Client: The target is the ascorbate-specific PTS system EIIA component from Brachyspira: MLKELLKDNIQIIDSVSDWQEALSIGAYCLLKKGFIKEEYIKAIINDVYKYGPYIVLTDGVAMPHSRPENGVIKKSMSLLKVRNAVDFYKTEKKVYLFFTLAAEDSNSHQDAVLELADFLCDNEKLNKLITEDLNEKEILNLI

The starting nanobody, numbered sequentially, is: QVQLVESGGGLVQPGRSLRLSCAASGYSRTIILMAWYRQAPGKQRELVASINLNGDTNYADSVKGRFTISRDNGKNTVYLQMNSLKPEDTAVYYCNVDGPLYWGQGTQVTVSS

Structure prediction before any mutation:
């Protein structure tokens, strides 16, 4: 379940200087817990430069991720909410929510994407998560 | 296993049209973002167009107004309608799901007199 992946892995901040900072901040809790190597954060940023803004899943939402061999240790996910919209590389879409995904293999990746997609299709919940001043407990209850 | 199969490439004269298709199999029913990239000889692969689950699109500046990306969620299929083709559009076109992860084999598009 998405709630179980995100427990203790949610951050809320007011703003960032750029999208690279958002990716770094969003992934840092997974690095600190030993779920990813530092090279995974670098790989995500490099993949955005290489492939464009593939991590922007819909207006308002990105799912930072890279290939598992680039430094995933354990299946994990974090959520960074940035209250002020973040401009993203080579797109006009704005991002508020960064769901950093570390998946160990292709099956774990597809499972995590499916769980997130179910949430993203609920426009009412998504809009609440973006616009309301919720704390971590309230976010977990919403998901 | 995820597989992406492109079709619809070929040789056409400038000003003509082609329609590319890419069918995805082995992937979950909910493919959030589907894309077309292209690579011309001696150049880096570049994003041509992408479309998300909600139908929101992105286009490279060089194809805006000429190319249209669309998707059929029931078939997990993405299309690229390429109108008013120019010699500069000559490239191998690749279907992509999820940036670094899943790529098709590519289909050649050649625009030449």

Consultant: All structures and outcomes here are computed, not measured, so real binding may differ.

Client: What does D56N+G99V do to the binder?

Consultant: Asp56 in CDR2 grazes target Thr58 and Lys93, and Gly99 in CDR3 grazes target Tyr51 and Tyr54. The mutant ranks lower than the starting design, with no reliable pose. Lost charge or added bulk could be responsible.

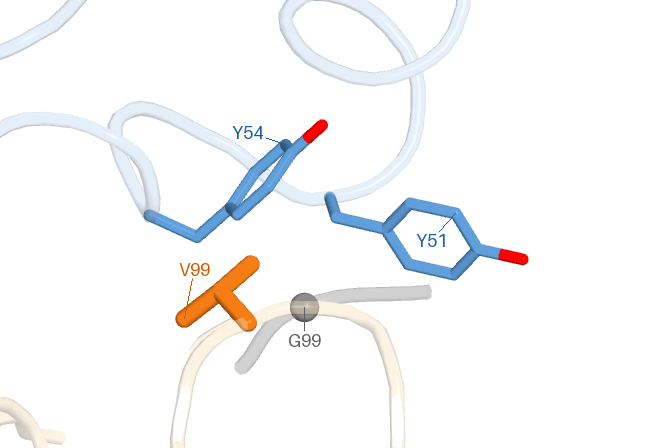
G99V overlaid on the earlier pose near target Tyr51 and Tyr54, with the old side chain gray, the new orange and target residues blue. In every panel, a dashed line is a polar contact in that particular model; the description keeps to bonds found in a majority of the models.

Client: And T57D+G99K?

Consultant: Binder Thr57 only brushes target Lys93, and Gly99 lies by the two tyrosines. Predicted affinity is far lower, and again no dependable pose emerges. Position 99 may have little room, though neither swap is isolated.

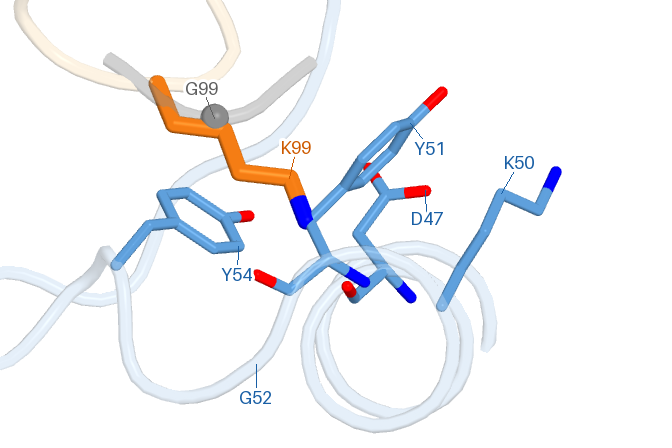
G99K overlaid on the earlier pose near target Asp47, Tyr51 and Tyr54.

Client: What about G26T+P100W?

Consultant: Gly26 in CDR1 skims target Gln110. Pro100 in CDR3 rests against target Asp47, Tyr51 and Tyr54, its backbone hydrogen-bonding to Arg67. The ranking is about level, so the start remains the incumbent. Thr26 makes no steady contact and Trp100 leans on target Arg67, but the pose changes, which obscures what either contributes.

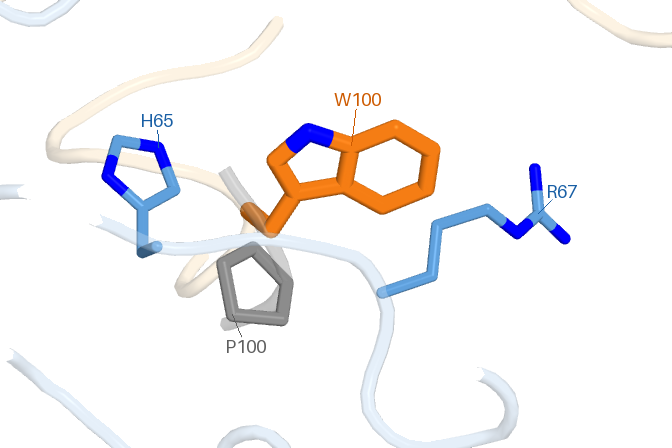
P100W near target His65 and Arg67, with the old binder overlaid on the new pose.

Client: How does Y27E+D98E fare?

Consultant: Binder Tyr27 lies against target Gln110, while Asp98 hydrogen-bonds to target His65 and His109. This one ranks lower. Glu27 just reaches target Asn107, and Glu98 keeps only His109. New contacts elsewhere apparently fail to offset the lost ring and histidine bond.

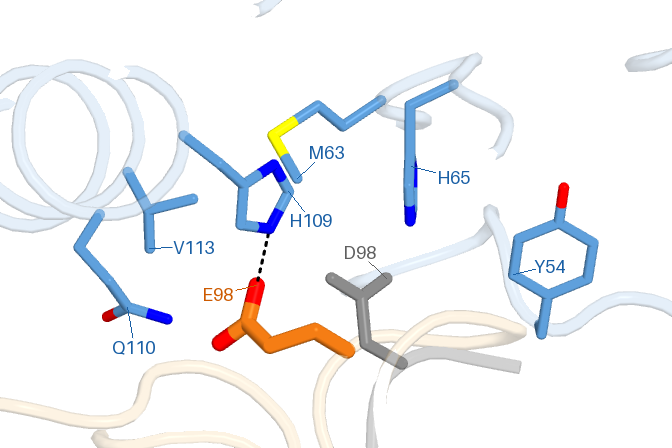
D98E near target His65, His109 and Val113.

Client: What happens with N52F?

Consultant: Asn52 in CDR2 hydrogen-bonds to the backbone of target Leu57. With phenylalanine, predicted affinity is higher, making this the incumbent. The ring nestles against target Leu57, Thr58 and Leu120, and binder Leu33 also meets Leu57. Covering this largely hydrophobic patch probably outweighs the lost bond, even though binder Tyr27 and Asp98 loosen their contacts.

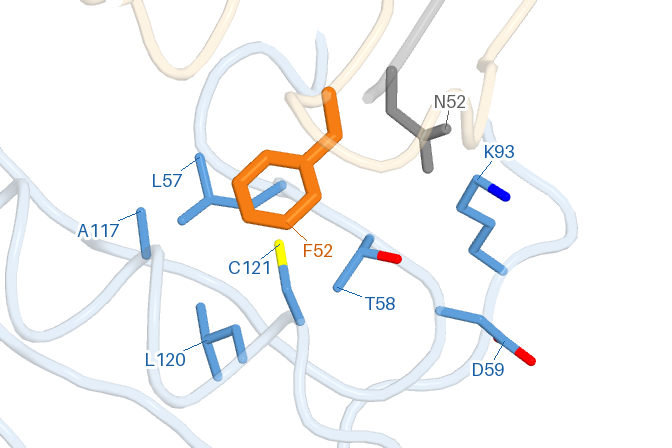
N52F near target Leu57, Thr58 and Leu120.

Client: Building on that, G99R?

Consultant: Binder Gly99 now just grazes target Tyr54. The mutant ranks far lower. Arg99 does reach target His65, but valine and lysine here also appeared in lower-ranked mutants, so I suspect the loop needs glycine's small size or backbone freedom.

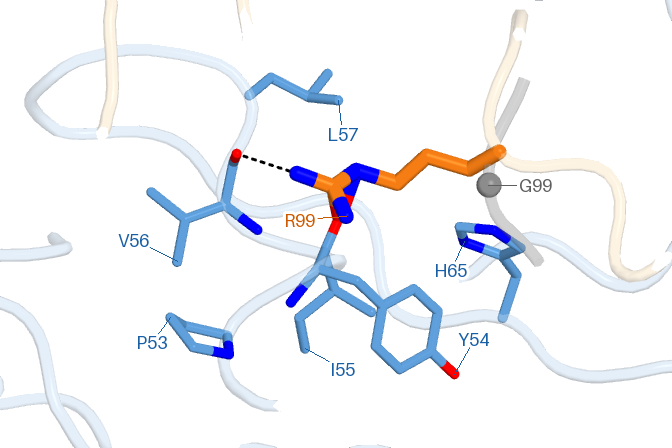
G99R near target Tyr54, Leu57 and His65.

Client: And D98T?

Consultant: In the incumbent, binder Asp98 has only faint contact with target His65. Predicted affinity is far lower, and the pose becomes uncertain. So slight a contact doesn't explain that; aspartate may help shape CDR3.

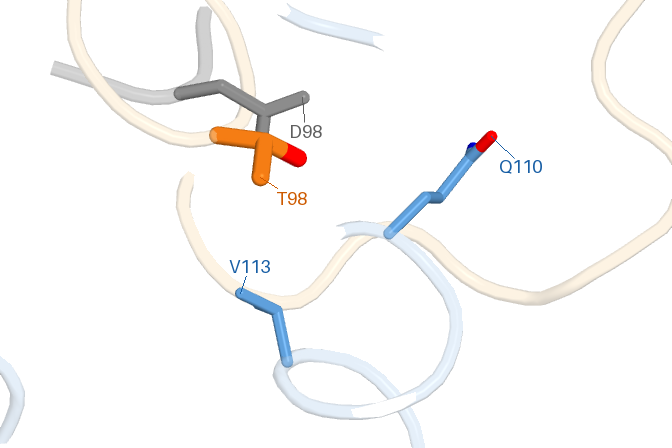
D98T near target Gln110 and Val113.

Client: What of F52M+Y102W?

Consultant: Binder Phe52 covers target Leu57, Thr58 and Leu120, and Tyr102 hydrogen-bonds to target Ser106. The pair ranks lower. Trp102 lies against target Ser106 and His109 without that bond. Met52 misses Leu120, and binder Asp56 loses its bond to the target Asp59 backbone. Methionine may fill the patch less well, but either swap could be costly.

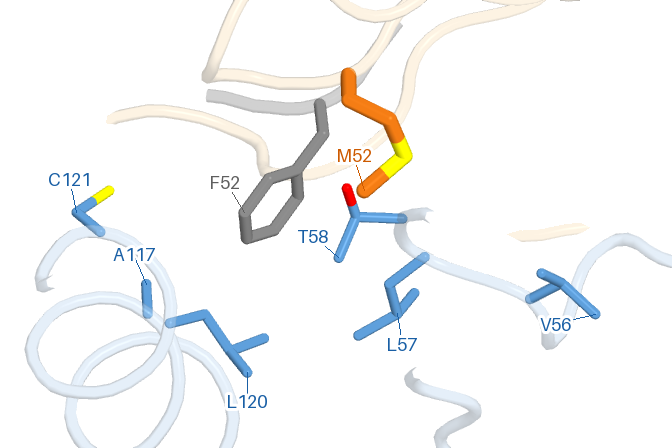
F52M near target Leu57, Thr58 and Leu120.

Client: How about F52H+D56L?

Consultant: Alongside Phe52 on its patch, binder Asp56 hydrogen-bonds to target Thr58 and the Asp59 backbone, and forms a salt bridge with Lys93. Replacing both ranks far lower, with no trustworthy pose. Plausibly the chemistry is reversed: a polar ring faces leucines, while a greasy side chain faces polar partners.

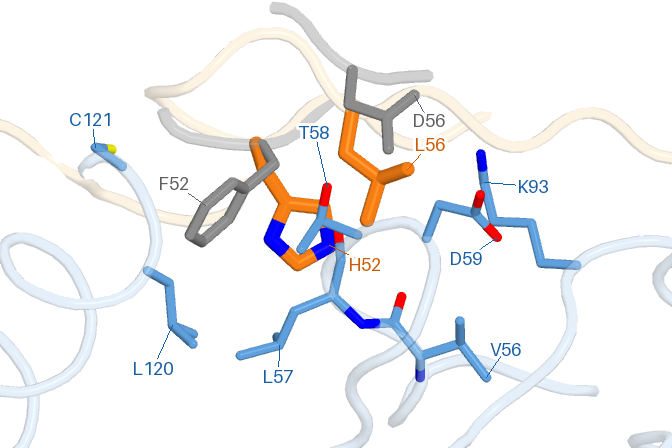
F52H+D56L overlaid on the earlier pose near target Leu57, Thr58, Asp59, Lys93 and Leu120.

Client: What does N54I do?

Consultant: Asn54 in CDR2 lightly touches target Thr58 and Cys121. Predicted affinity comes out far lower. Ile54 settles against Cys121, but binder Leu53 loses that contact and Leu33 leaves target Leu57. Contacts also appear elsewhere, so the cause is unclear; asparagine may suit the loop's turn better.

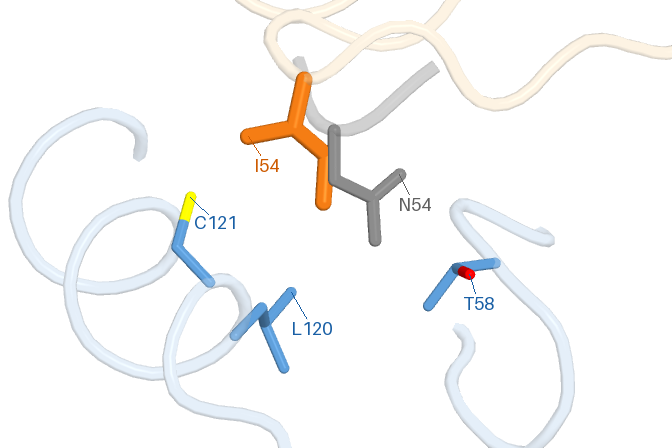
N54I near target Thr58, Leu120 and Cys121.

Client: And R29Y+L101I?

Consultant: Arg29 in CDR1 skims target Leu114, and Leu101 in CDR3 rests on target Arg67. The ranking is essentially unchanged, and the incumbent stays. Tyr29 gains contact with target Gln110 and Leu114, while Ile101 nearly loses Arg67. The effects may cancel, or both may be small.

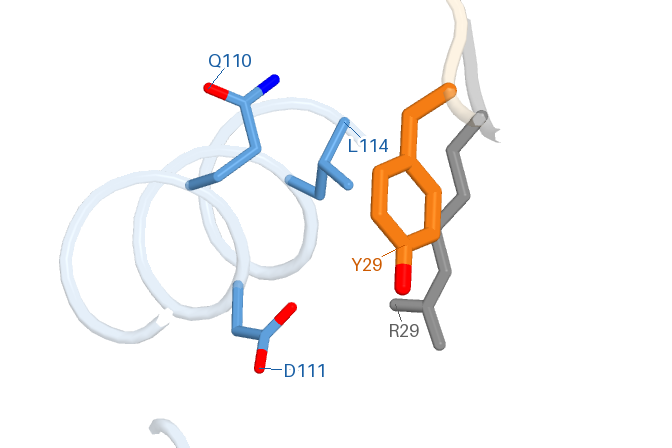
R29Y near target Gln110, Asp111 and Leu114.

Client: What about L101F?

Consultant: Binder Leu101 has target Arg67 as its one partner. The mutant ranks higher and becomes the incumbent. Phe101 spreads over target Ser66, Arg67 and Pro68, and binder Pro100 also presses on Arg67. A broad, flat ring likely covers this loop better than a branched chain.

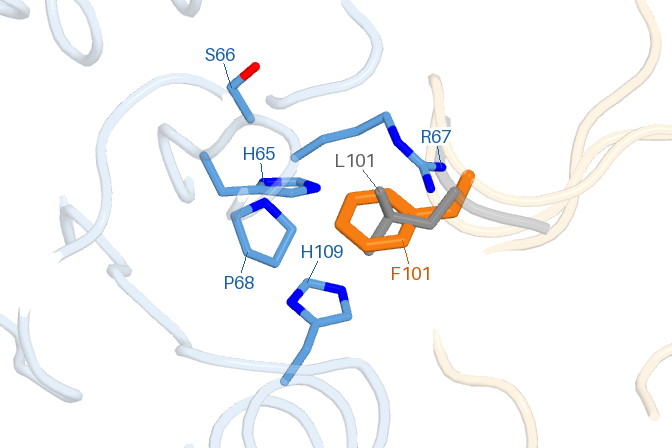
L101F near target Ser66, Arg67 and Pro68.

Client: What comes of N58Y+P100L?

Consultant: Binder Asn58 hydrogen-bonds to target Thr91 and touches Lys93. Pro100 contacts target Tyr51, Tyr54 and Arg67, with a backbone bond to Arg67. Predicted affinity is far higher, so both swaps carry forward. Tyr58 lies on target Pro53 and Thr91 and bonds to the Lys90 backbone. Leu100 contacts target Asp47 and both tyrosines, and adds a backbone bond to His65, perhaps using the amide hydrogen that proline lacks. Framework Arg45 and Leu47 engage target Tyr51, although binder Tyr37 loses its bond there. The credit can't be divided between the swaps.

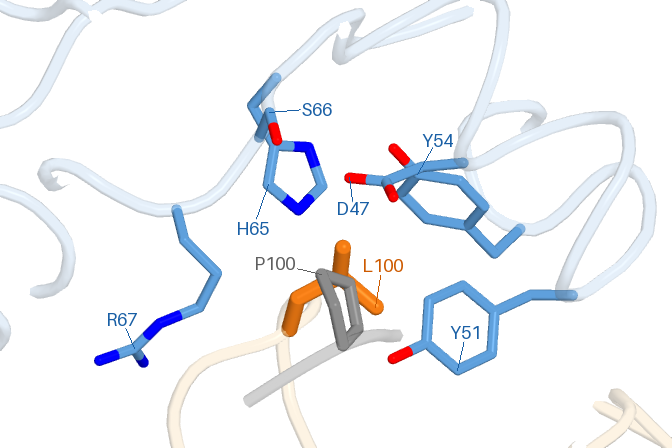
P100L near target Asp47, Tyr51, Tyr54, His65 and Arg67.

Client: And L33R+F52E?

Consultant: Both binder residues sit against target Leu57, with Phe52 also covering Thr58 and Leu120. This mutant ranks far lower. Arg33 shifts to target Tyr54, Glu52 keeps only Leu57, and the newly gained framework contacts disappear. Charges probably suit this hydrophobic patch poorly.

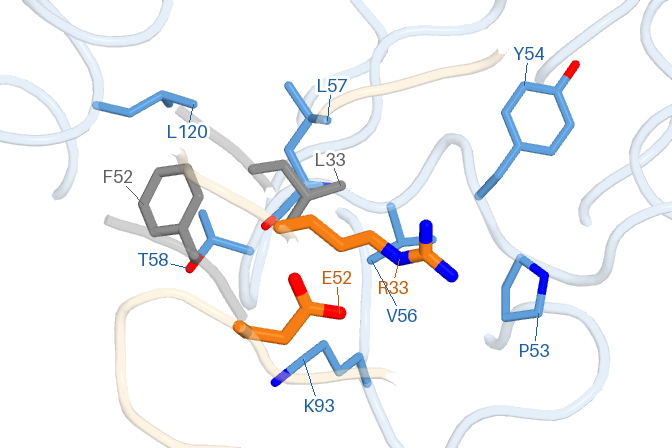
L33R+F52E near target Tyr54, Leu57, Thr58 and Leu120.

Client: What does F101L do in this background?

Consultant: Binder Phe101 now contacts target Arg67, Pro68, Asp105, Ser106 and His109. Going back to leucine leaves predicted affinity far lower. Leu101 hardly reaches Arg67, and binder Asp98, Leu100 and Tyr102 lose hydrogen bonds to target His109, His65 and Ser106, respectively. The ring seems to brace CDR3.

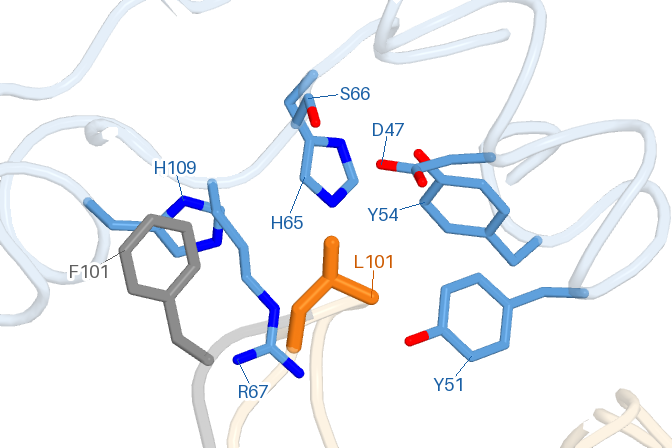
F101L near target His65, Arg67 and His109.

Client: Which design is best overall?

Consultant: N52F+N58Y+P100L+L101F ranks far higher than the start, with a confidently modelled interface: QVQLVESGGGLVQPGRSLRLSCAASGYSRTIILMAWYRQAPGKQRELVASIFLNGDTYYADSVKGRFTISRDNGKNTVYLQMNSLKPEDTAVYYCNVDGLFYWGQGTQVTVSS

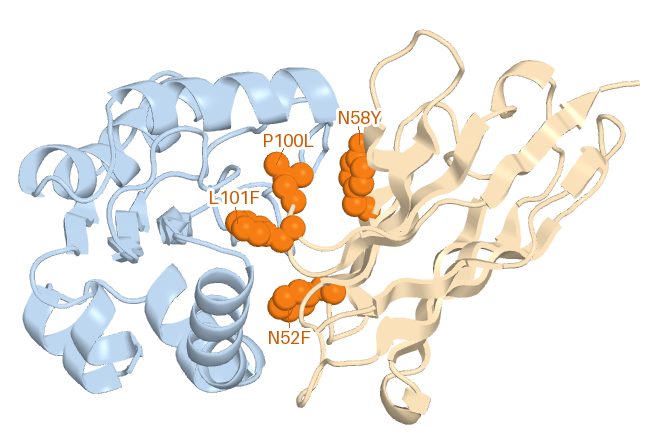
The final complex, with the target pale blue, the binder pale orange and changed side chains as orange spheres.

Client: So what does this target want from a binder?

Consultant: The predictions favor two aromatic anchors, each supported by a single swap: binder Phe52 on target Leu57 and Leu120, and Phe101 between target Arg67 and His109. They favor Tyr58 and Leu100 as a pair, against target Pro53 and the neighboring tyrosines. Keep binder Leu33 hydrophobic and Asp56 acidic beside target Lys93, though that evidence comes from paired swaps. Retain Asn54, Asp98 and Gly99, where replacements cost far more than their contacts suggest. Avoid charged or polar side chains facing the target's leucine patch, bulk at binder position 99, and losing the ring at 101.